The target is a mammalian galectin, a member of a family of β-galactoside-binding proteins. Its site here is a surface of β-strands and adjoining loops with a short helical segment at one side, and the binder is a nanobody (VHH) of 116 residues.

Target sequence: LTSGDRSTLGELEVKNMDMKPGSTLKITGRIADGADGFVINLGQGTDKLNLHFNPRFSESTIVCNSLDGSNWGQEQREDHLCFSPGSEVKFTVTFESDKFKVKLPDGHELTFPNRLGHSHLSYLSVRGGFNTSSFKLKE

Starting nanobody sequence: QLQLVESGGGLVQAGGSMRLSCAASGTISADGVGWHRQAPGKQRELVAKISGGRTYYDDSVKGRFTISRDNTKNTVYLQMNSLKVEDTAVYYCAAWDPPIFEIKYWGQGTQVTVSS

The predicted pose of the binder on its target:
Amino acid sequence: LTSGDRSTLGELEVKNMDMKPGSTLKITGRIADGADGFVINLGQGTDKLNLHFNPRFSESTIVCNSLDGSNWGQEQREDHLCFSPGSEVKFTVTFESDKFKVKLPDGHELTFPNRLGHSHLSYLSVRGGFNTSSFKLKE
Amino acid sequence: QLQLVESGGGLVQAGGSMRLSCAASGTISADGVGWHRQAPGKQRELVAKISGGRTYYDDSVKGRFTISRDNTKNTVYLQMNSLKVEDTAVYYCAAWDPPIFEIKYWGQGTQVTVSS
Repeated sequence: LTSGDRSTLGELEVKNMDMKPGSTLKITGRIADGADGFVINLGQGTDKLNLHFNPRFSESTIVCNSLDGSNWGQEQREDHLCFSPGSEVKFTVTFESDKFKVKLPDGHELTFPNRLGHSHLSYLSVRGGFNTSSFKLKE
Repeated sequence: QLQLVESGGGLVQAGGSMRLSCAASGTISADGVGWHRQAPGKQRELVAKISGGRTYYDDSVKGRFTISRDNTKNTVYLQMNSLKVEDTAVYYCAAWDPPIFEIKYWGQGTQVTVSS
């Protein structure tokens, strides 16, 4: 599964993705009016997240973290929040084996280390106040 | 199964003060608690929360309301000063796991009525 169009409203979950180092994931959608935040997860499954990317509007920040079983890692907070509820946005996530690069809608880029060390990502979810219209995985 | 029970609501004159309490039936995260309110015919809105070791407030209450908690009593408080008629609402306590940005538990609510 390497791309898609607008689906039903709400959450997206992909369990058989094949994302390798060098791959770029593009996610397009609309942030719901009145949303408090949303989450993009990449990893191995619901309990193994190499990247948890969580913009939070009430906190004016983006919170990134990792999940290994029941253990969350140290939060990484980024105060560059260039978008708002009600907007259409496009995110680009590039997976380099040692880190992630997330390109925000205005072109600003943040990075997050691949703490768990996996070189293949099979799981994607988008949750919260984000209505995904399409996603595309490019190698 | 965590339960949240609010208390301390009631009738107060504009300009007055009131303190709401939220008792939890078990241990709650220090960094995953907050207060919301819902006026008649309106959507529930965030008032204040504790997240990532920090406090956050809606602009309409900033400087007037203070959220705090007492970990020894599993209790979250909302101190409301300089109350206005537009603060009239049902106030709900909420709790969540901070890394999972979704509210997991809601209280039953307590009515706050501010008279002019």

Residues are numbered sequentially along each chain, not by an antibody scheme. All structures and effects described here are computed predictions, and binding has not been measured.

In the starting design, which is the first lead, CDR2 meets the helical segment. Binder K49 forms salt bridges with target D36 and E59, binder S51 hydrogen-bonds to target R56 and E59, and binder Y56 rests against E59. In CDR3, P99 lies against target W72, and F101 covers target D36, G37, N54 and R56.

## Mutant 1: Y56->H

The CDR2 mutation Y56->H is predicted to bind worse than the start. Tyrosine leans on target E59, and the smaller, more polar imidazole may cover that side chain less well. The mutant cannot be placed reliably, so its own contacts are unknown.

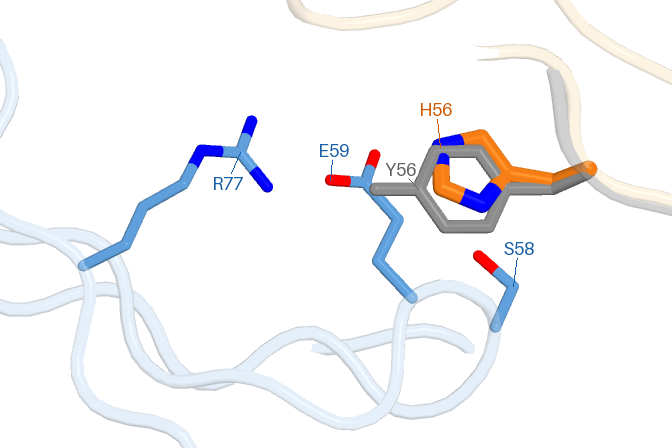
Y56->H laid onto the earlier pose near target S58, E59 and R77, with the old side chain gray, the new one orange and target residues blue. Throughout, dashed lines are the polar contacts of just the one model drawn; the description keeps to bonds found in a majority of the models.

## Mutant 2: S51->D and P99->S

Combining S51->D in CDR2 with P99->S in CDR3 leaves the prediction about level, and the start remains the lead. Binder D51 trades serine's hydrogen bonds for a salt bridge with target R56, but sits near the like charge of target E75. Binder S99 still touches target W72, while its backbone hydrogen bond moves from target H52 to N41. The pose shifts, adding contacts elsewhere but costing binder K49 its salt bridge to target D36, so gains and losses may cancel.

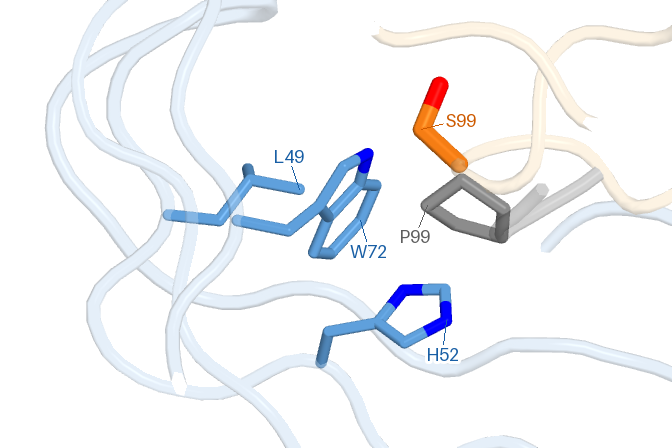
P99->S near target L49, H52 and W72, with the old binder laid onto the new pose.

## Mutant 3: Y56->N

Y56->N comes out behind the start in the prediction. No dependable pose emerges, but asparagine, like histidine, offers less surface than tyrosine, which suggests that a broad ring against target E59 is useful.

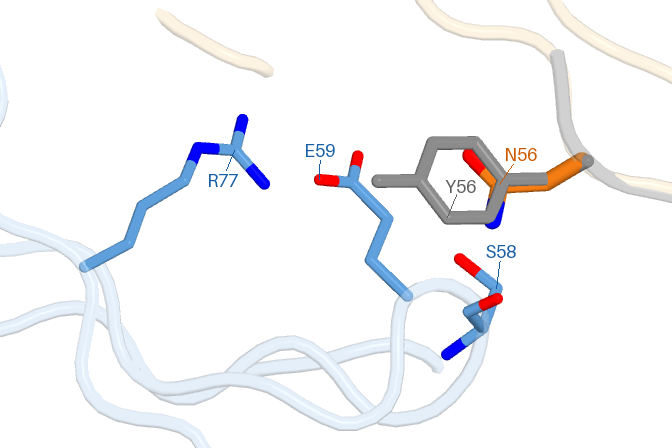
Y56->N laid onto the earlier pose, beside target S58, E59 and R77.

## Mutant 4: K49->Y and F101->R

The predicted effect of K49->Y with F101->R is negative. The first mutation removes the charge that pairs with target D36 and E59, and the second replaces an aromatic ring beside target R56 with a positive group. Either could be responsible, and the new geometry is uncertain.

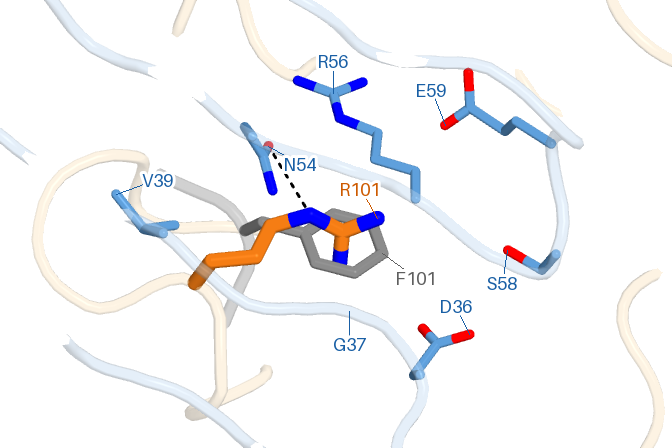
F101->R with target residues including D36, G37, N54 and R56.

## Mutant 5: P98->Y and F101->Y

The CDR3 pair P98->Y and F101->Y is predicted to bind better than the start and becomes the current lead. Binder P98 offers a backbone hydrogen bond to target R56, whereas Y98 lays a ring against target H52 and W72. Binder Y101 keeps the contacts of phenylalanine and adds a hydrogen bond to target D36.

Nearby, binder I100 meets target R127, binder R54 meets target R77, and the backbone of binder P99 switches from target H52 to N41. Wider aromatic coverage plausibly helps, although neither mutation can be credited alone.

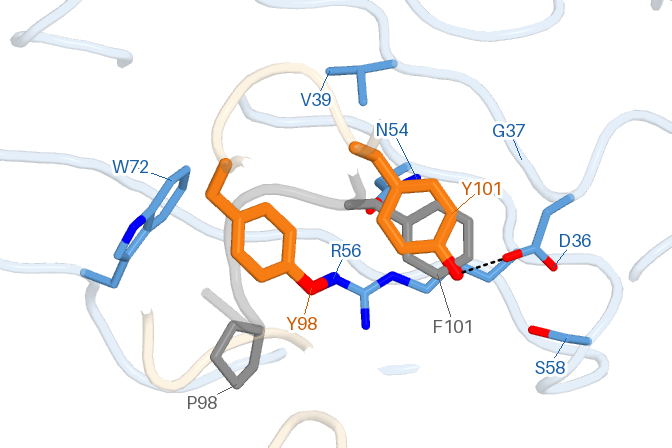
P98->Y and F101->Y with target residues including D36, N54, R56 and W72.

## Mutant 6: S51->Q

S51->Q falls far behind the current lead in the prediction. Serine hydrogen-bonds to target R56 and E59 at short range, and the longer glutamine may not fit that space. Without a credible pose for the mutant, crowding remains an inference.

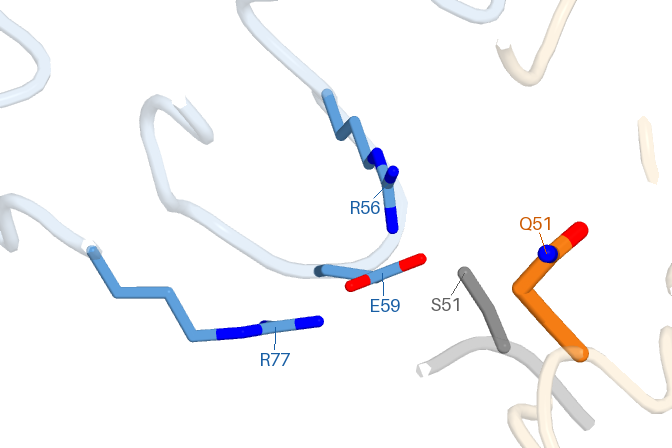
S51->Q beside target R56, E59 and R77.

## Mutant 7: Y101->E

For Y101->E, the predicted effect is strongly negative. Glutamate gives up the ring that covers target D36, G37, N54 and R56, and would bring a negative charge toward D36. Both changes probably hurt, though the resulting arrangement is unresolved.

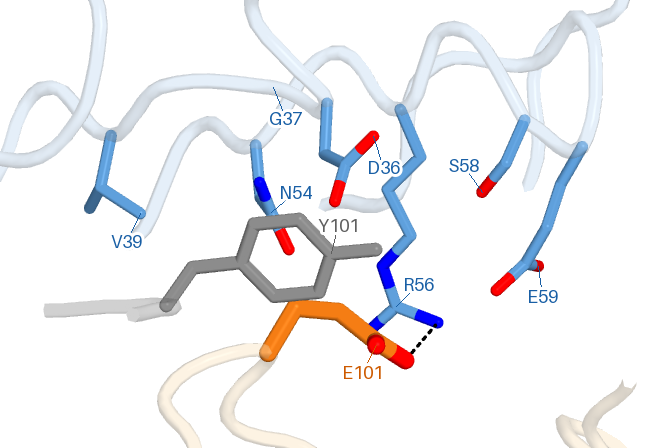
Y101->E with target residues including D36, G37, V39, N54 and R56.

## Mutant 8: R54->S

With R54->S in CDR2, the nanobody is predicted to bind worse. Binder R54 lies against target R77 despite their like charges. Serine would relieve the repulsion but may be too small to supply replacement contact, an idea the poorly defined pose cannot confirm.

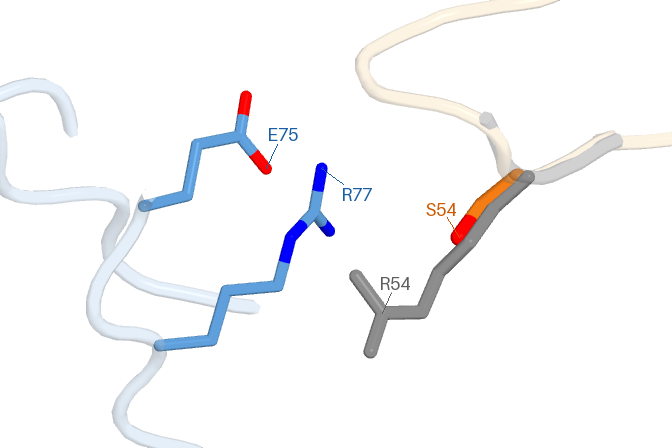
R54->S laid onto the earlier pose, near target E75 and R77.

## Mutant 9: G52->Y

G52->Y is predicted to bind much worse than the current lead. This CDR2 glycine only grazes target E75 and R77, and the mutant has no trustworthy pose, so contacts do not explain the loss. A bulky ring may lack room, or the loop may need glycine's backbone freedom.

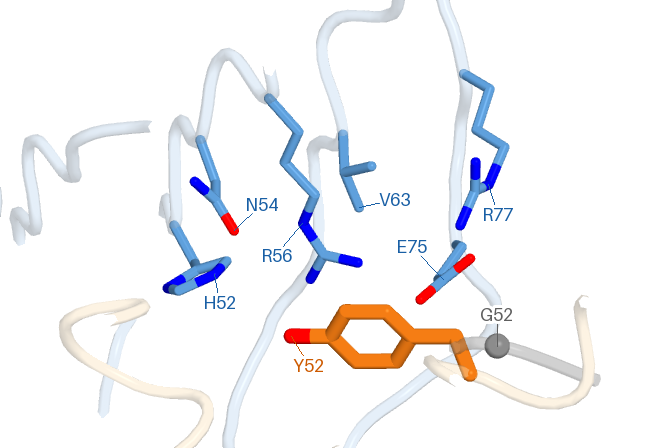
G52->Y laid onto the earlier pose, among target residues including R56, V63, E75 and R77.

## Mutant 10: D31->L and S51->R

Together, D31->L in CDR1 and S51->R come out far behind in the prediction. Leucine removes a like charge near target E75, while arginine would put a long, positive side chain next to target R56. The result agrees with limited room at binder position 51, but the placement is unreliable and D31->L may also contribute.

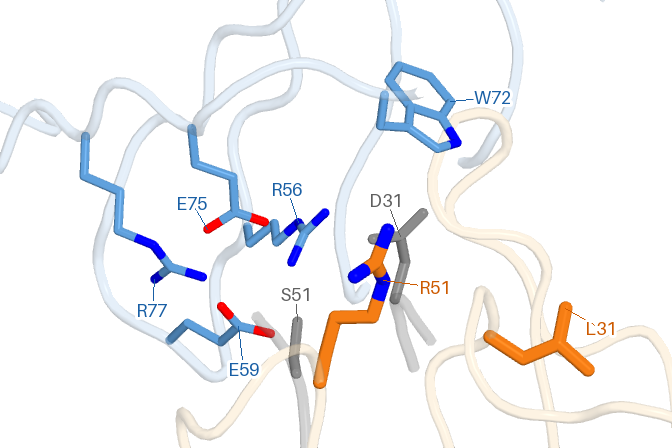
D31->L and S51->R laid onto the earlier pose, with target R56, E59, W72, E75 and R77.

## Mutant 11: K49->H

K49->H has a large negative predicted effect. In the current lead, lysine forms salt bridges with target D36 and E59 and hydrogen-bonds to target S58. Histidine is shorter and mostly uncharged, so it probably cannot serve this acidic patch, although its contacts are undetermined.

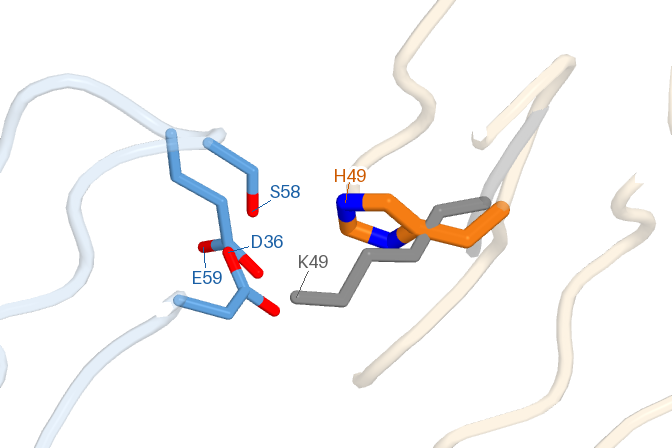
K49->H laid onto the earlier pose, near target D36, S58 and E59.

## Mutant 12: R54->Q and E102->H

The mutant carrying R54->Q and E102->H is predicted to bind much worse. Binder R54 touches target R77, and binder E102 in CDR3 hydrogen-bonds to the backbone of target G128 while lying near target E11. Both mutations remove like-charge pairings, so lost contacts may outweigh that relief. No clear pose is obtained, and the two effects cannot be separated.

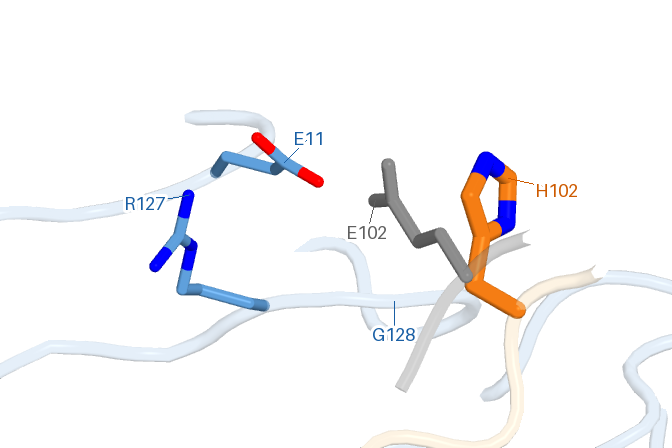
E102->H beside target E11, R127 and G128.

## Mutant 13: Y98->S

Y98->S comes out behind the current lead in the prediction. Serine is unlikely to span target H52 and W72 as tyrosine does. Although the mutant's position is uncertain, this single change suggests that the ring contributes in its own right.

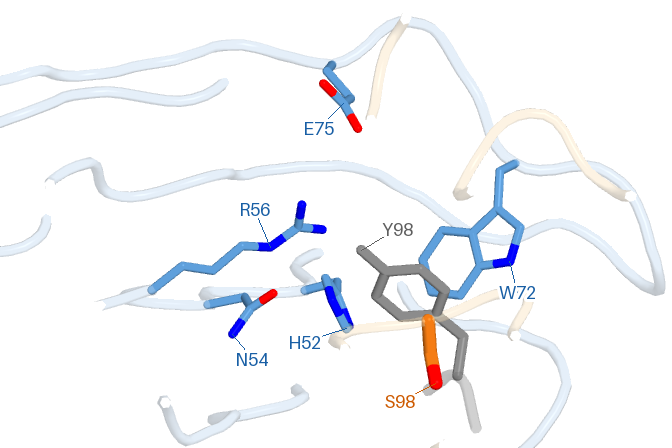
Y98->S with target H52, N54, R56, W72 and E75.

## Mutant 14: K49->A and R54->K

The predicted effect of K49->A with R54->K is strongly negative. Alanine cannot form salt bridges with target D36 and E59, whereas lysine at binder position 54 preserves the charge near target R77. Given K49->H, losing K49 is the likelier cause, but there is no firm structure to check.

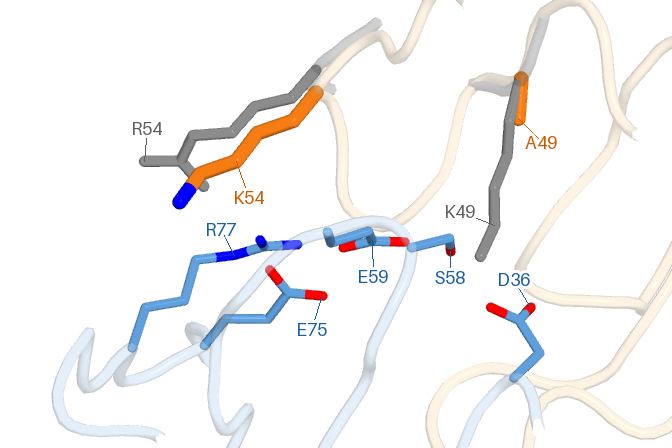
K49->A and R54->K laid onto the earlier pose, with target D36, S58, E59, E75 and R77.

## Mutant 15: P99->V

P99->V is predicted to bind much better and joins Y98 and Y101 in the current lead. Valine keeps the backbone hydrogen bond to target N41 and the contact with target W72, and also reaches the hydrophobic target L49. Binder I100 gains a backbone-to-backbone hydrogen bond with target G128.

Added nonpolar contact and release from proline's rigid ring may let CDR3 settle more closely. The gain comes despite the loss of hydrogen bonds from binder K49 to target S58 and binder S51 to target E59, and of the contact between binder Y98 and target H52.

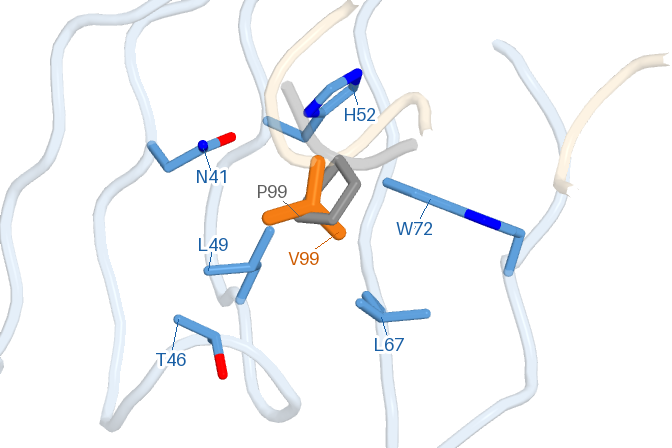
P99->V among target N41, T46, L49, H52, L67 and W72.

## Mutant 16: V99->M and I100->Y

V99->M with I100->Y makes little difference to the prediction and is not carried forward. Methionine retains valine's contacts and extends to target T46. Binder Y100 stays against target R127 but lacks the backbone bond to target G128. Elsewhere, binder Y98 gains hydrogen bonds to target N65 and E75, while binder D31 loses one to target W72, so the changes may offset each other.

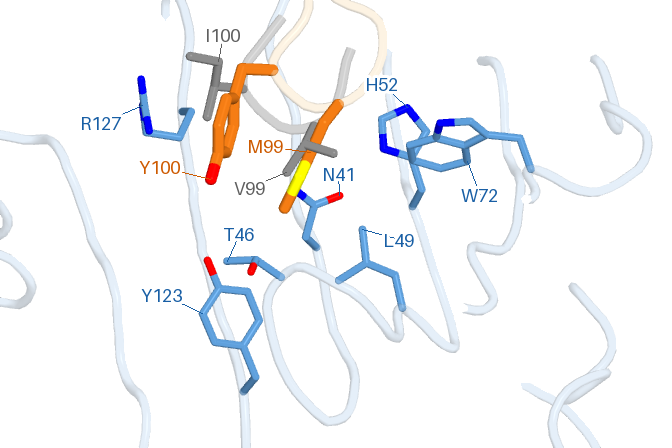
V99->M and I100->Y with target residues including T46, L49, W72 and R127.

## Mutant 17: R54->T

R54->T comes out ahead in the prediction and is kept. Threonine rests against target E75, replacing arginine's like-charge contact with target R77. Binder E102 is no longer close to target E11, and binder Y101 loses its hydrogen bond to target D36. Because serine at position 54 fares worse than arginine, charge removal alone seems insufficient. Threonine's extra methyl group may supply useful contact, although the two mutations are tested on different leads.

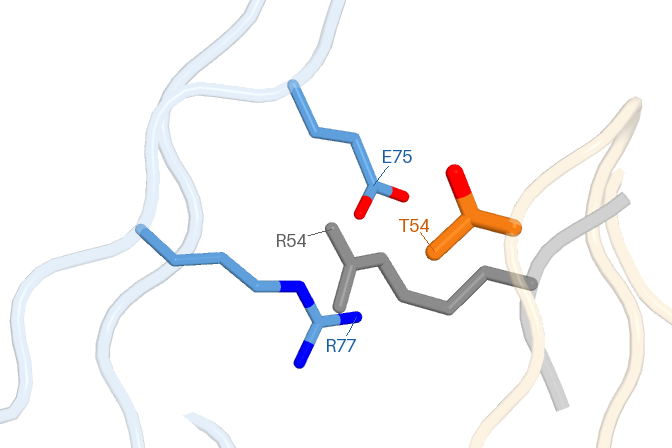
R54->T beside target E75 and R77.

## The final design and what the predictions favor

The best design is mutant 17, which carries R54->T, P98->Y, P99->V and F101->Y. It is predicted to bind much better than the start, and its interface is modelled with confidence.

Final nanobody sequence: QLQLVESGGGLVQAGGSMRLSCAASGTISADGVGWHRQAPGKQRELVAKISGGTTYYDDSVKGRFTISRDNTKNTVYLQMNSLKVEDTAVYYCAAWDYVIYEIKYWGQGTQVTVSS

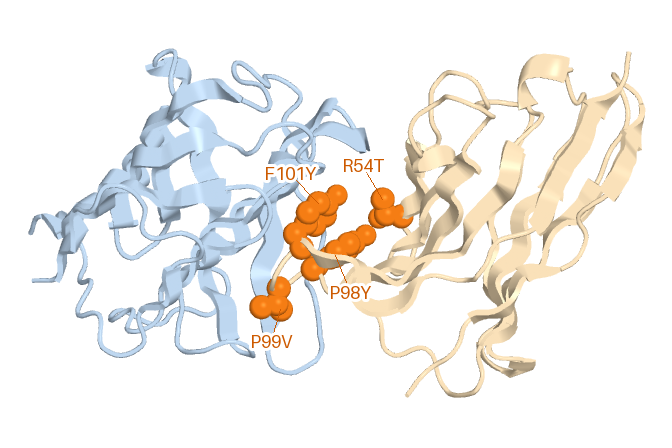
The whole final complex, with the target pale blue, the binder pale orange and side chains that differ from the start as orange spheres.

In CDR3, the predictions favor aromatic and hydrophobic side chains. Binder Y98 lies against target R56 and W72, and binder Y101 covers target D36, G37, V39, N54 and R56. Position 99 suits a nonpolar residue such as valine that reaches target L49 and W72, and binder I100 rests on target R127. The backbone at these two positions hydrogen-bonds to target N41 and G128. From CDR1, D31 adds a hydrogen bond to target W72.

In CDR2, the predictions favor lysine at 49 to pair with target E59, tyrosine at 56 to lie against that same residue, small residues at 51 and 52, and threonine at 54 beside target E75. Across the binder, they disfavor removing the charge at 49, placing long or bulky side chains at 51 or 52, shrinking the tyrosines at 56 or 98, cutting position 54 down to serine, and exchanging the ring at 101 for a charged group.